# Side-chain requirements of a nanobody interface with dihydroorotase

The target was a protein from Christiangramia annotated as dihydroorotase, and the sequence used may represent a single domain. Its site combined loops with neighbouring helices and strands. The binder was a 122-residue nanobody (VHH), numbered sequentially rather than by an antibody scheme.

Target sequence: MKKFCFVSMLLIFFISFSANAQNSFNDIKVGETLIIQDSEQYQYSHIDFPRPNFIIKTGGIADYKKLVGTRVVVTRIETEGEETRVSLKRKDGKKFFGSFALVSANLEKAITSGELKR

Starting nanobody: QVQLQESGGGLVQAGGSLRLSCAVSGSGYYIRTLDWYRQAPGKQRELVASLFSSGQIIYADSVKGRFTITRDNAKNTVYLQMNSLKPEDTAVYYCHANAKSYRDYSREYDYWGQGTQVTVSS

Here is the predicted structure of the unmutated complex.
């Protein structure tokens, strides 16, 4: 019973992971909506939000946890070697922390690390 | 490692212009910002301009409309065009980079150039 359920969970997990990994990057285009997820760290590793001192200098509050669930739109895609970098704006037309219209991200690493999702 | 080398400083009369250059070298790092700071004698170092990897730019209020930060990716060089210079702009100007290693994106590093003197006479 438990071994059969464990094997079934492993197969479902393996299939889901393979499908997501294969399709997550190749078909993302300008205009695609992505969703900011919780980071396992206080700050994001693969989404380049401004450092707190820049946010405060522009009159904002450096609270990265309020970004979770924010919908963003890909505005630019640049490929350099094997890496894909994207420029992101908020879908609601507001600026990040009130002052930053755009942030840059490593698309592939942000998705595989769980910082962004489709 | 990122290495930064400034040039273009000197003596200029008030109302004049200078163009500072910062040659950027090194590998294995993703640069998040390229920045200019300045420090006048007896004062704390202050931000002059920042160029973010997203293309966003920030200027200190005291230089807005007079200074322009740009980058030439082909030459791997960042510039500070300083127009309408005032005696208050007299300082050592430092190039600065904030970067992450491609080996460990959880860590950030700050790199500084040696600085270049700008003197604005009245």

On the target, the site included a loop running from Y44 to R51, helical residues F54, K57 and K109, strand residues E83 and R85, and the stretch from S99 to S104. Each design was made from, and compared with, the best nanobody so far, termed the template. All structures and effects described here were predicted by a model and, though plausible, remain unverified.

## 1. R32->I/S54->Y

With R32->I/S54->Y, recognition of the target was predicted to deteriorate sharply. In CDR1, R32 had formed a salt bridge with target D48 and a hydrogen bond to the backbone of target F49; isoleucine could only rest against D48. In CDR2, the new tyrosine lay against target L102 and S104, whereas serine had met L102 and V103. The lost polar contacts were a plausible cause, but either mutation could have been responsible.

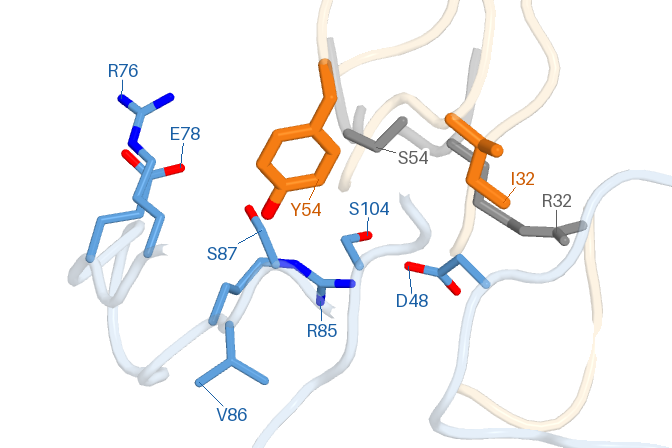
R32->I/S54->Y near target D48, R85 and S104, with old side chains in gray, new ones in orange and target residues in blue. Only one of the repeated predictions is pictured each time, with dashes for its possible hydrogen bonds; the text follows the consensus of the predictions, so the two can differ.

## 2. S50->I/N98->S

Variant S50->I/N98->S behaved in the model as a severely compromised binder. I50 in CDR2 touched target F54, as serine had, but the binder's framework residue L47 lost contact with that ring, perhaps through crowding. In CDR3, S98 hydrogen-bonded to target R51, against which asparagine had packed. The two effects could not be separated.

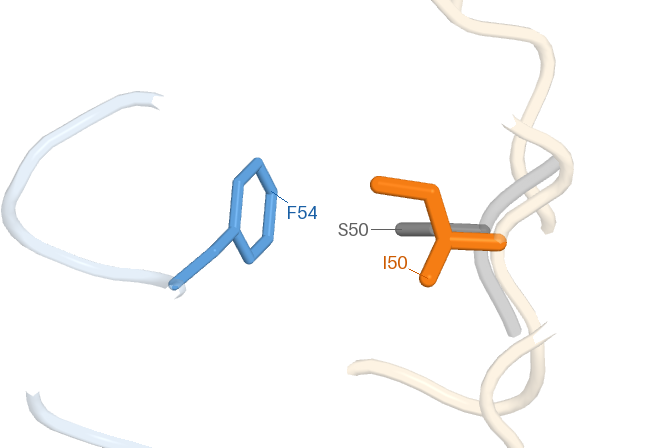
S50->I beside target F54.

## 3. R32->K/D110->E

R32->K/D110->E rendered the binder less potent than the template in the prediction, although both charges were conserved. E110 in CDR3 kept the salt bridge to target R51. K32, however, lost both the bridge to target D48 and the bond to the F49 backbone, suggesting that arginine's branched head supplied a geometry that lysine could not.

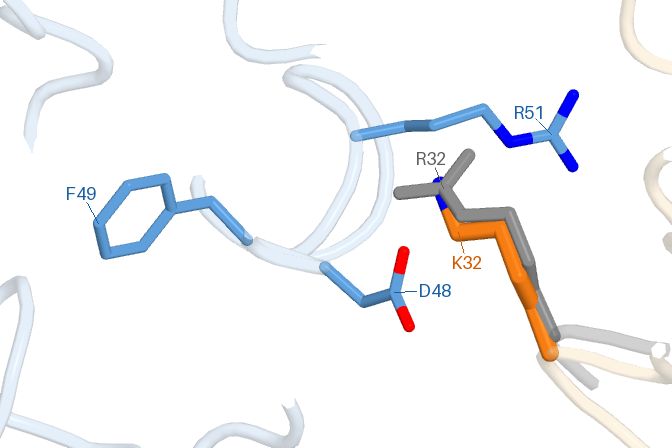
R32->K with target D48, F49 and R51.

## 4. Y30->W/K100->G

Due to Y30->W/K100->G, the predicted interaction was greatly undermined, and the model could not place the binder reliably. Y30 in CDR1 had hydrogen-bonded to target D48, R85 and S104, while K100 in CDR3 had bonded to the backbone of target Y44 and S45. Tryptophan lacks the hydroxyl and glycine has no side chain, so either mutation might have removed an anchor.

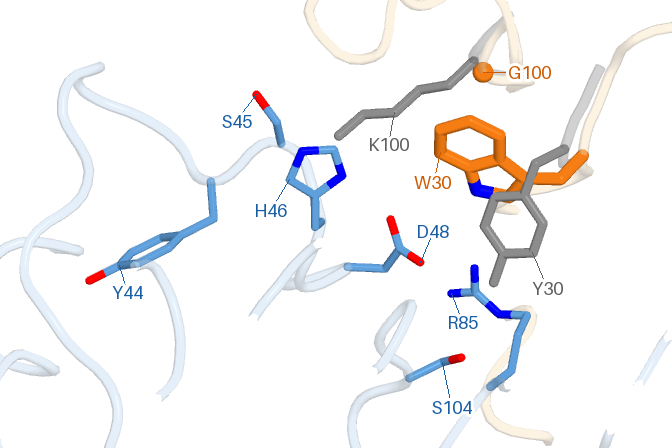
Y30->W/K100->G laid onto the template's pose, with target Y44, S45, D48, R85 and S104.

## 5. F52->I/Y105->K

Once F52->I/Y105->K was introduced, predicted recognition declined steeply, and no dependable binding arrangement emerged. F52 in CDR2 had sat against a hydrophobic patch formed by target P50, F54 and F100. Y105 in CDR3 had lain along target S45, H46 and K109 and hydrogen-bonded to E83. Both rings were removed together, leaving their separate importance unresolved.

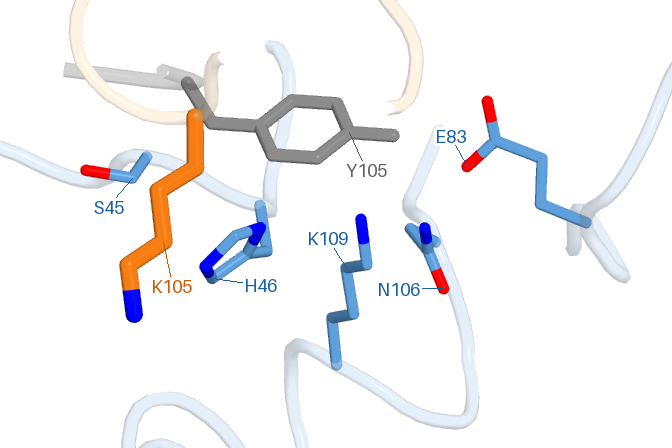
Y105->K among target S45, H46, E83 and K109.

## 6. Y30->L/S54->D

Variant Y30->L/S54->D was modelled as a much poorer binder, with an uncertain position on the target. Leucine could not reproduce the hydrogen bonds of Y30, and aspartate brought a charge to where serine had met the hydrophobic target residues L102 and V103. Either mismatch could have accounted for the result.

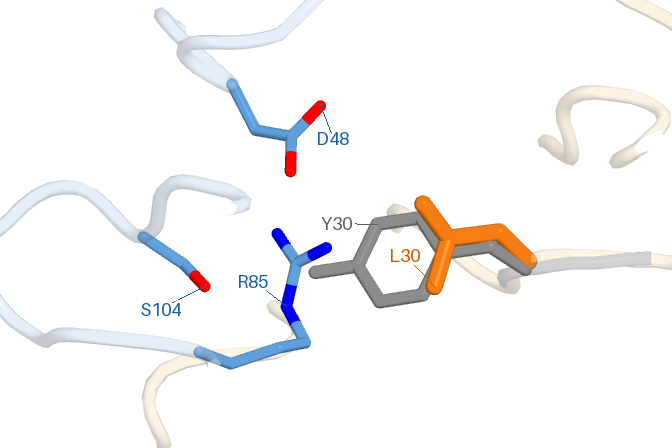
Y30->L laid onto the template's pose, with target D48, R85 and S104.

## 7. R32->N/S54->R

R32->N/S54->R left the binder far less potent in the prediction, again without a credible docked structure. Asparagine is too short and lacks the charge to replace R32 at target D48, while arginine probably suited the space beside target L102 and V103 poorly. Neither mutation could be blamed alone.

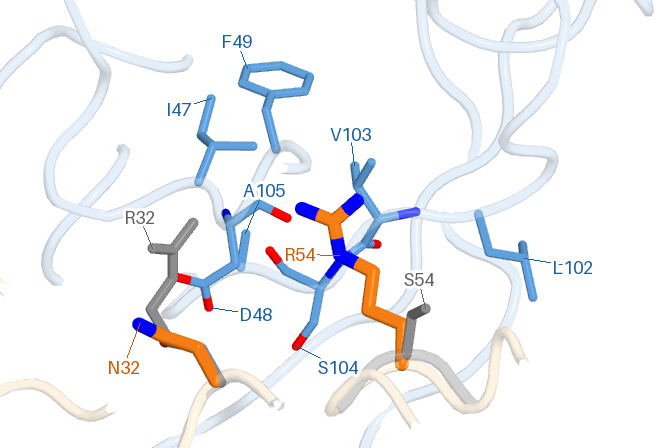
R32->N/S54->R laid onto the template's pose, with target D48, F49, L102 and V103.

## 8. N98->L

Due to N98->L, the modelled interaction was undermined. Leucine still packed against target R51, but neighbouring contacts loosened: binder K100 lost its bond to the backbone of target Y44, and binder Y105 left target S45. Asparagine may therefore have helped to position CDR3 in a way that a similarly sized hydrophobic residue did not.

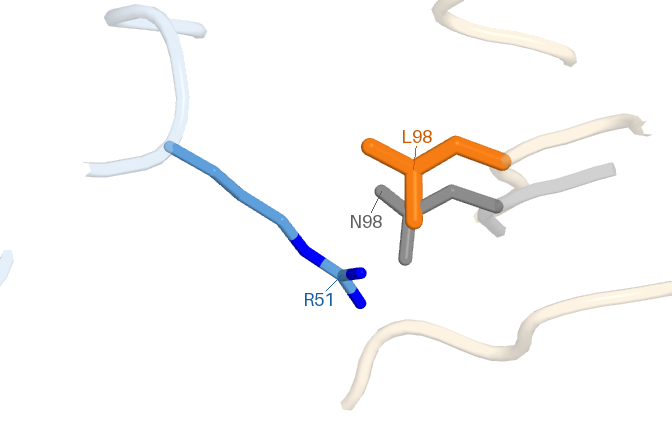
N98->L beside target R51.

## 9. I57->T/Y102->R

With I57->T/Y102->R, recognition of the target was predicted to improve. Y102 in CDR3 had merely rested against target E83, whereas arginine formed a salt bridge with it. Position 57 in CDR2 made no lasting target contact before or after. Charge pairing was the likelier explanation, although an indirect contribution from threonine could not be excluded. Both mutations entered the template.

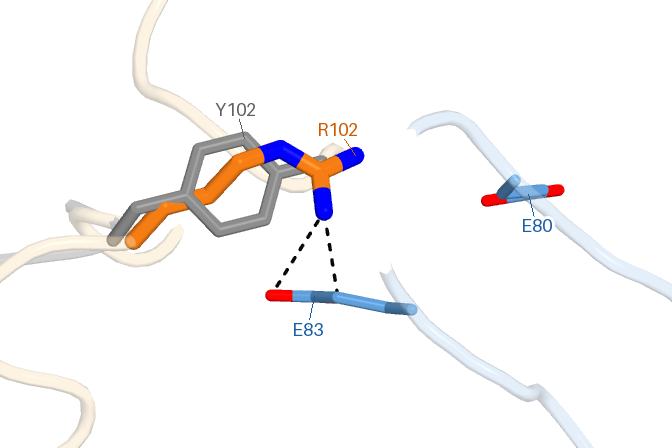
Y102->R near target E80 and E83.

## 10. F52->H

Variant F52->H behaved computationally as a badly compromised binder. Histidine met the same target residues, P50, F54 and F100, but binder R32 lost its salt bridge to target D48 and binder L47 left target F54. A smaller, more polar ring presumably seated less well on this hydrophobic patch, and new contacts from binder Q56 and I58 did not compensate.

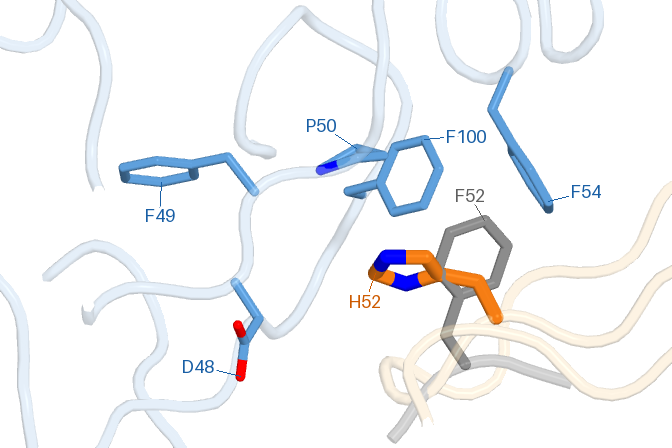
F52->H against target P50, F54 and F100.

## 11. D35->T

D35->T made the binder more potent than the template, according to the model. Both side chains at this CDR1 position only grazed target F54, but nearby binder T33 now packed on that ring, and binder S53 gained a hydrogen bond to target D48. Removing a charge beside a hydrophobic surface may have let the loops settle more closely. T35 was carried forward.

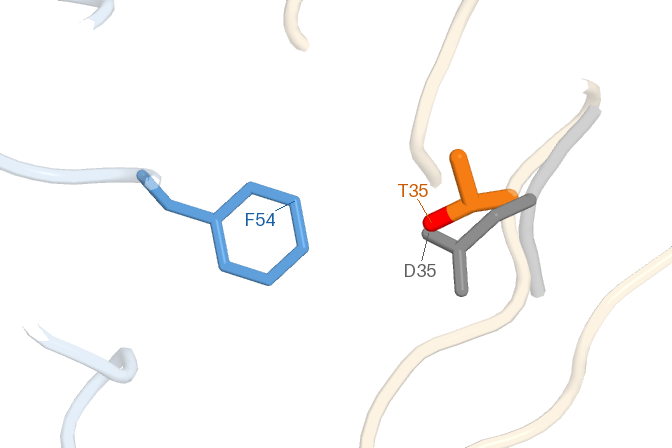
D35->T near target F54.

## 12. S53->R

Due to S53->R, the predicted interaction was strongly undermined. This CDR2 position exchanged its hydrogen bond with target D48 for a salt bridge to target E80 and packing on S104, while approaching the like-charged target R85. The new bridge apparently could not offset the lost bond and the repulsion.

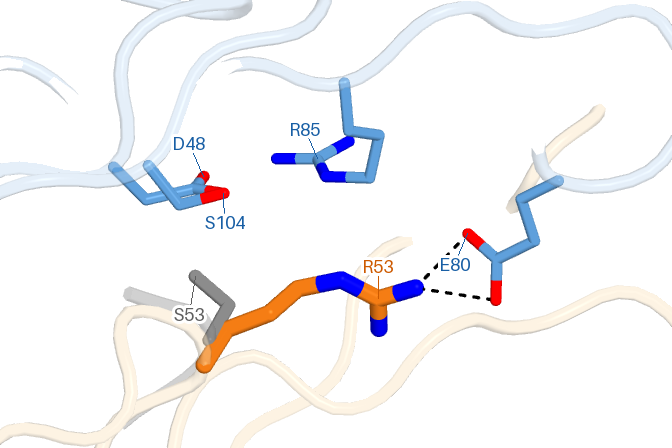
S53->R among target D48, E80, R85 and S104.

## 13. T33->A/F52->Y

With T33->A/F52->Y in place, recognition was expected to deteriorate markedly. Alanine gave up the contact of T33 with target F54. Tyrosine retained the packing on target P50, F54 and F100 but brought a hydroxyl to that nonpolar patch, and binder S53 lost its bond to target D48. Either mutation may have unsettled the region.

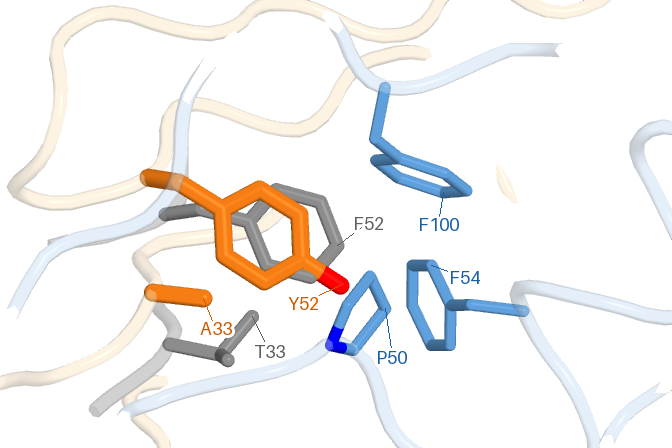
T33->A/F52->Y with target P50, F54 and F100.

## 14. S50->G/K100->R

Variant S50->G/K100->R behaved in the model as an improved binder. S50 had by now only brushed target F54, so glycine sacrificed little. R100 kept the hydrogen bond to the backbone of target Y44 and packed on S45, to which lysine had hydrogen-bonded. Extra room near the ring or arginine's broader head might have helped, but the contacts did not settle which. Both mutations joined the template.

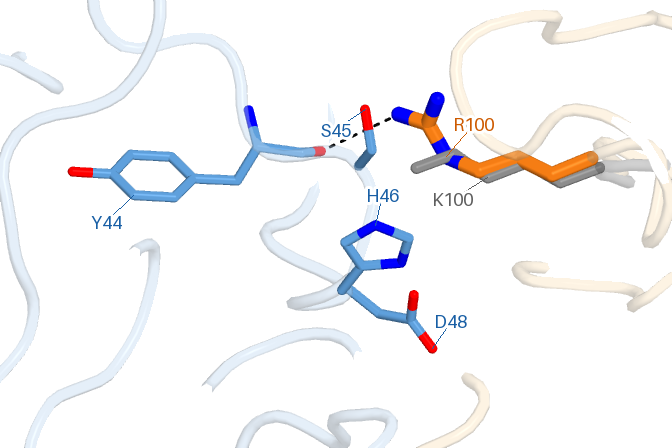
K100->R near target Y44, S45, H46 and D48.

## 15. S53->D/N98->R

S53->D/N98->R rendered the binder far less potent by prediction. D53 formed a salt bridge with target R85 and a hydrogen bond to S104, but lay close to the acidic target D48, with which binder Y30 lost contact. R98 likewise pressed against a like charge, target R51. Repulsion at either position could have outweighed the gains.

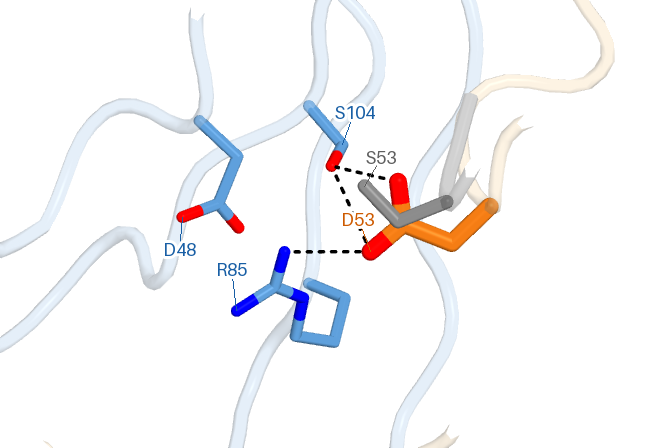
S53->D among target D48, R85 and S104.

## 16. R100->Y/Y105->W

Due to R100->Y/Y105->W, the computed interaction was weakened. Y100 lost the bond to the backbone of target Y44 and hardly reached that loop. W105 still lay against target H46 and K109, and its backbone bonded to S45, but the hydrogen bond to target E83 disappeared. Larger rings seemed a poor exchange for these polar contacts, though the cost could not be apportioned.

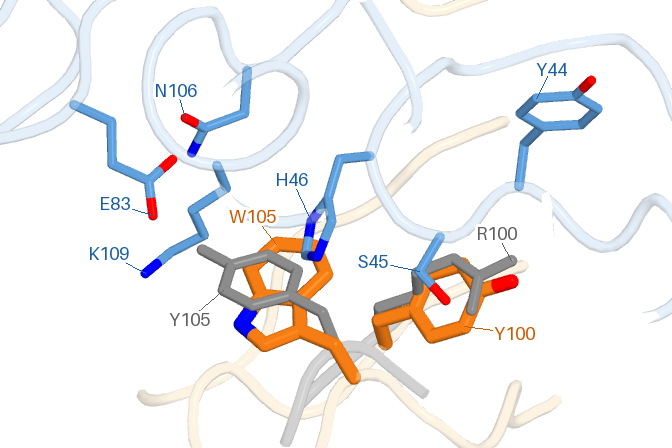
R100->Y/Y105->W with target Y44, S45, H46, E83 and K109.

## 17. S54->Y

When S54->Y was made alone, predicted recognition deteriorated severely. Tyrosine preserved the packing on target L102 and V103 and added a hydrogen bond to the L102 backbone. However, binder T33 left target F54, and binder S53 lost its bond to target D48. The bulk probably displaced neighbouring residues, consistent with the poor showing of every design that enlarged this serine.

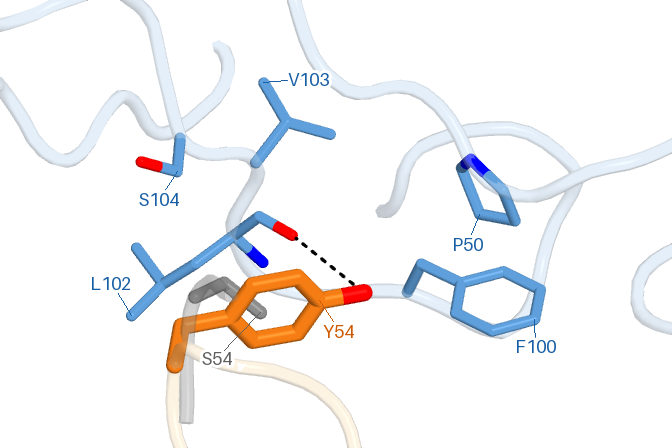
S54->Y near target F100, L102, V103 and S104.

## 18. S53->R

Variant S53->R, now built on the template containing G50 and R100, was again modelled as a much poorer binder. As in design 12, arginine reached target E80 and S104, abandoned D48 and approached R85. The repetition suggested a local mismatch that the intervening mutations had not relieved.

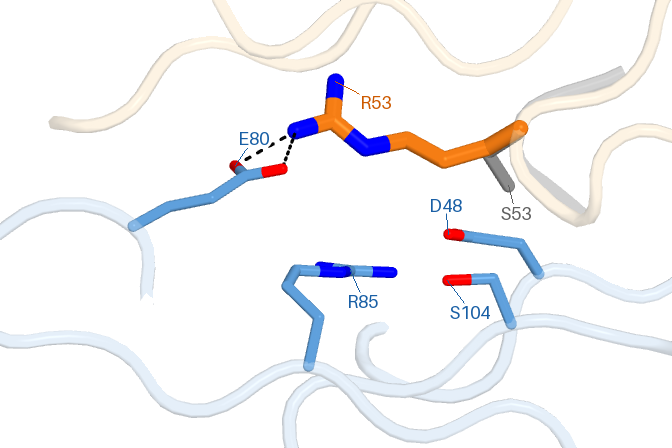
S53->R with target D48, E80, R85 and S104.

## 19. F52->W/S53->Y

F52->W/S53->Y made the binder far less potent in the prediction, and shifted it on the target. W52 retained target P50 and F100 but left F54 for D48 and F49. Y53 packed on target D48, V103 and S104 and hydrogen-bonded to D48 and S104. Meanwhile, binder Y30 lost its bonds to target D48 and R85. The larger rings appeared to gain contacts by disrupting the established fit.

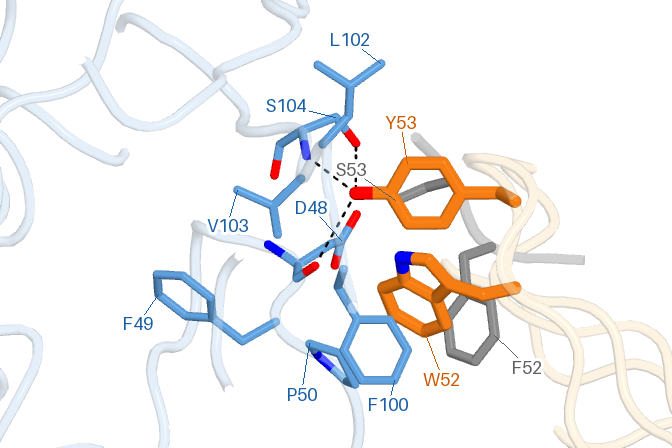
F52->W/S53->Y among target D48, F49, P50, F100, V103 and S104.

## The final design and the preferences of the target

Design 14 was the best overall and carried D35->T/S50->G/I57->T/K100->R/Y102->R. It was predicted to bind far better than the starting nanobody, and its interface was modelled with confidence.

Final nanobody: QVQLQESGGGLVQAGGSLRLSCAVSGSGYYIRTLTWYRQAPGKQRELVAGLFSSGQTIYADSVKGRFTITRDNAKNTVYLQMNSLKPEDTAVYYCHANARSRRDYSREYDYWGQGTQVTVSS

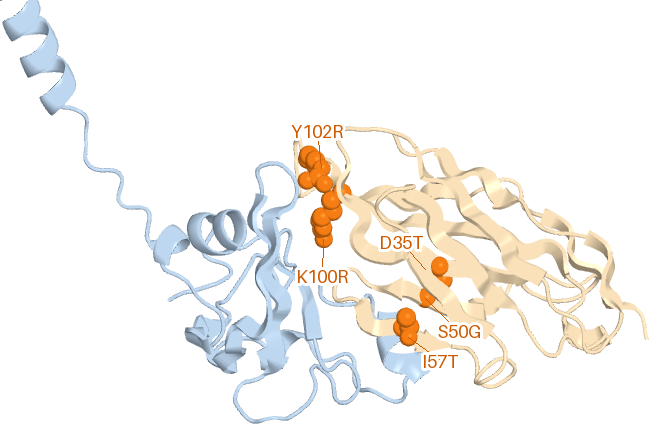
The final complex, with the target in pale blue, the binder in pale orange and side chains that differ from the start as orange spheres.

The predictions favored a polar network around target D48, supplied by binder Y30, R32 and S53, with Y30 also reaching target R85. Beside it, the hydrophobic patch of target P50, F54 and F100 was best served by phenylalanine at binder position 52, supported by T33, L47 and I58. Neutral threonine was preferred to aspartate at binder position 35, and a small serine at position 54 suited target L102 and V103.

In CDR3, the favored design placed R100 against the backbone of target Y44, R102 and Y105 against target E83, and E108 and D110 against target R51, while retaining N98. Many of these positions were varied only in pairs or not at all, so their individual roles remained inferences.

The predictions argued against bulky or charged residues at binder positions 53 and 54, replacement of the F52 ring, like charges beside target D48, R51 or R85, and loss of the hydrogen-bonding groups of binder Y30 and R32. New contacts were generally unhelpful when they displaced those around target D48 and F54.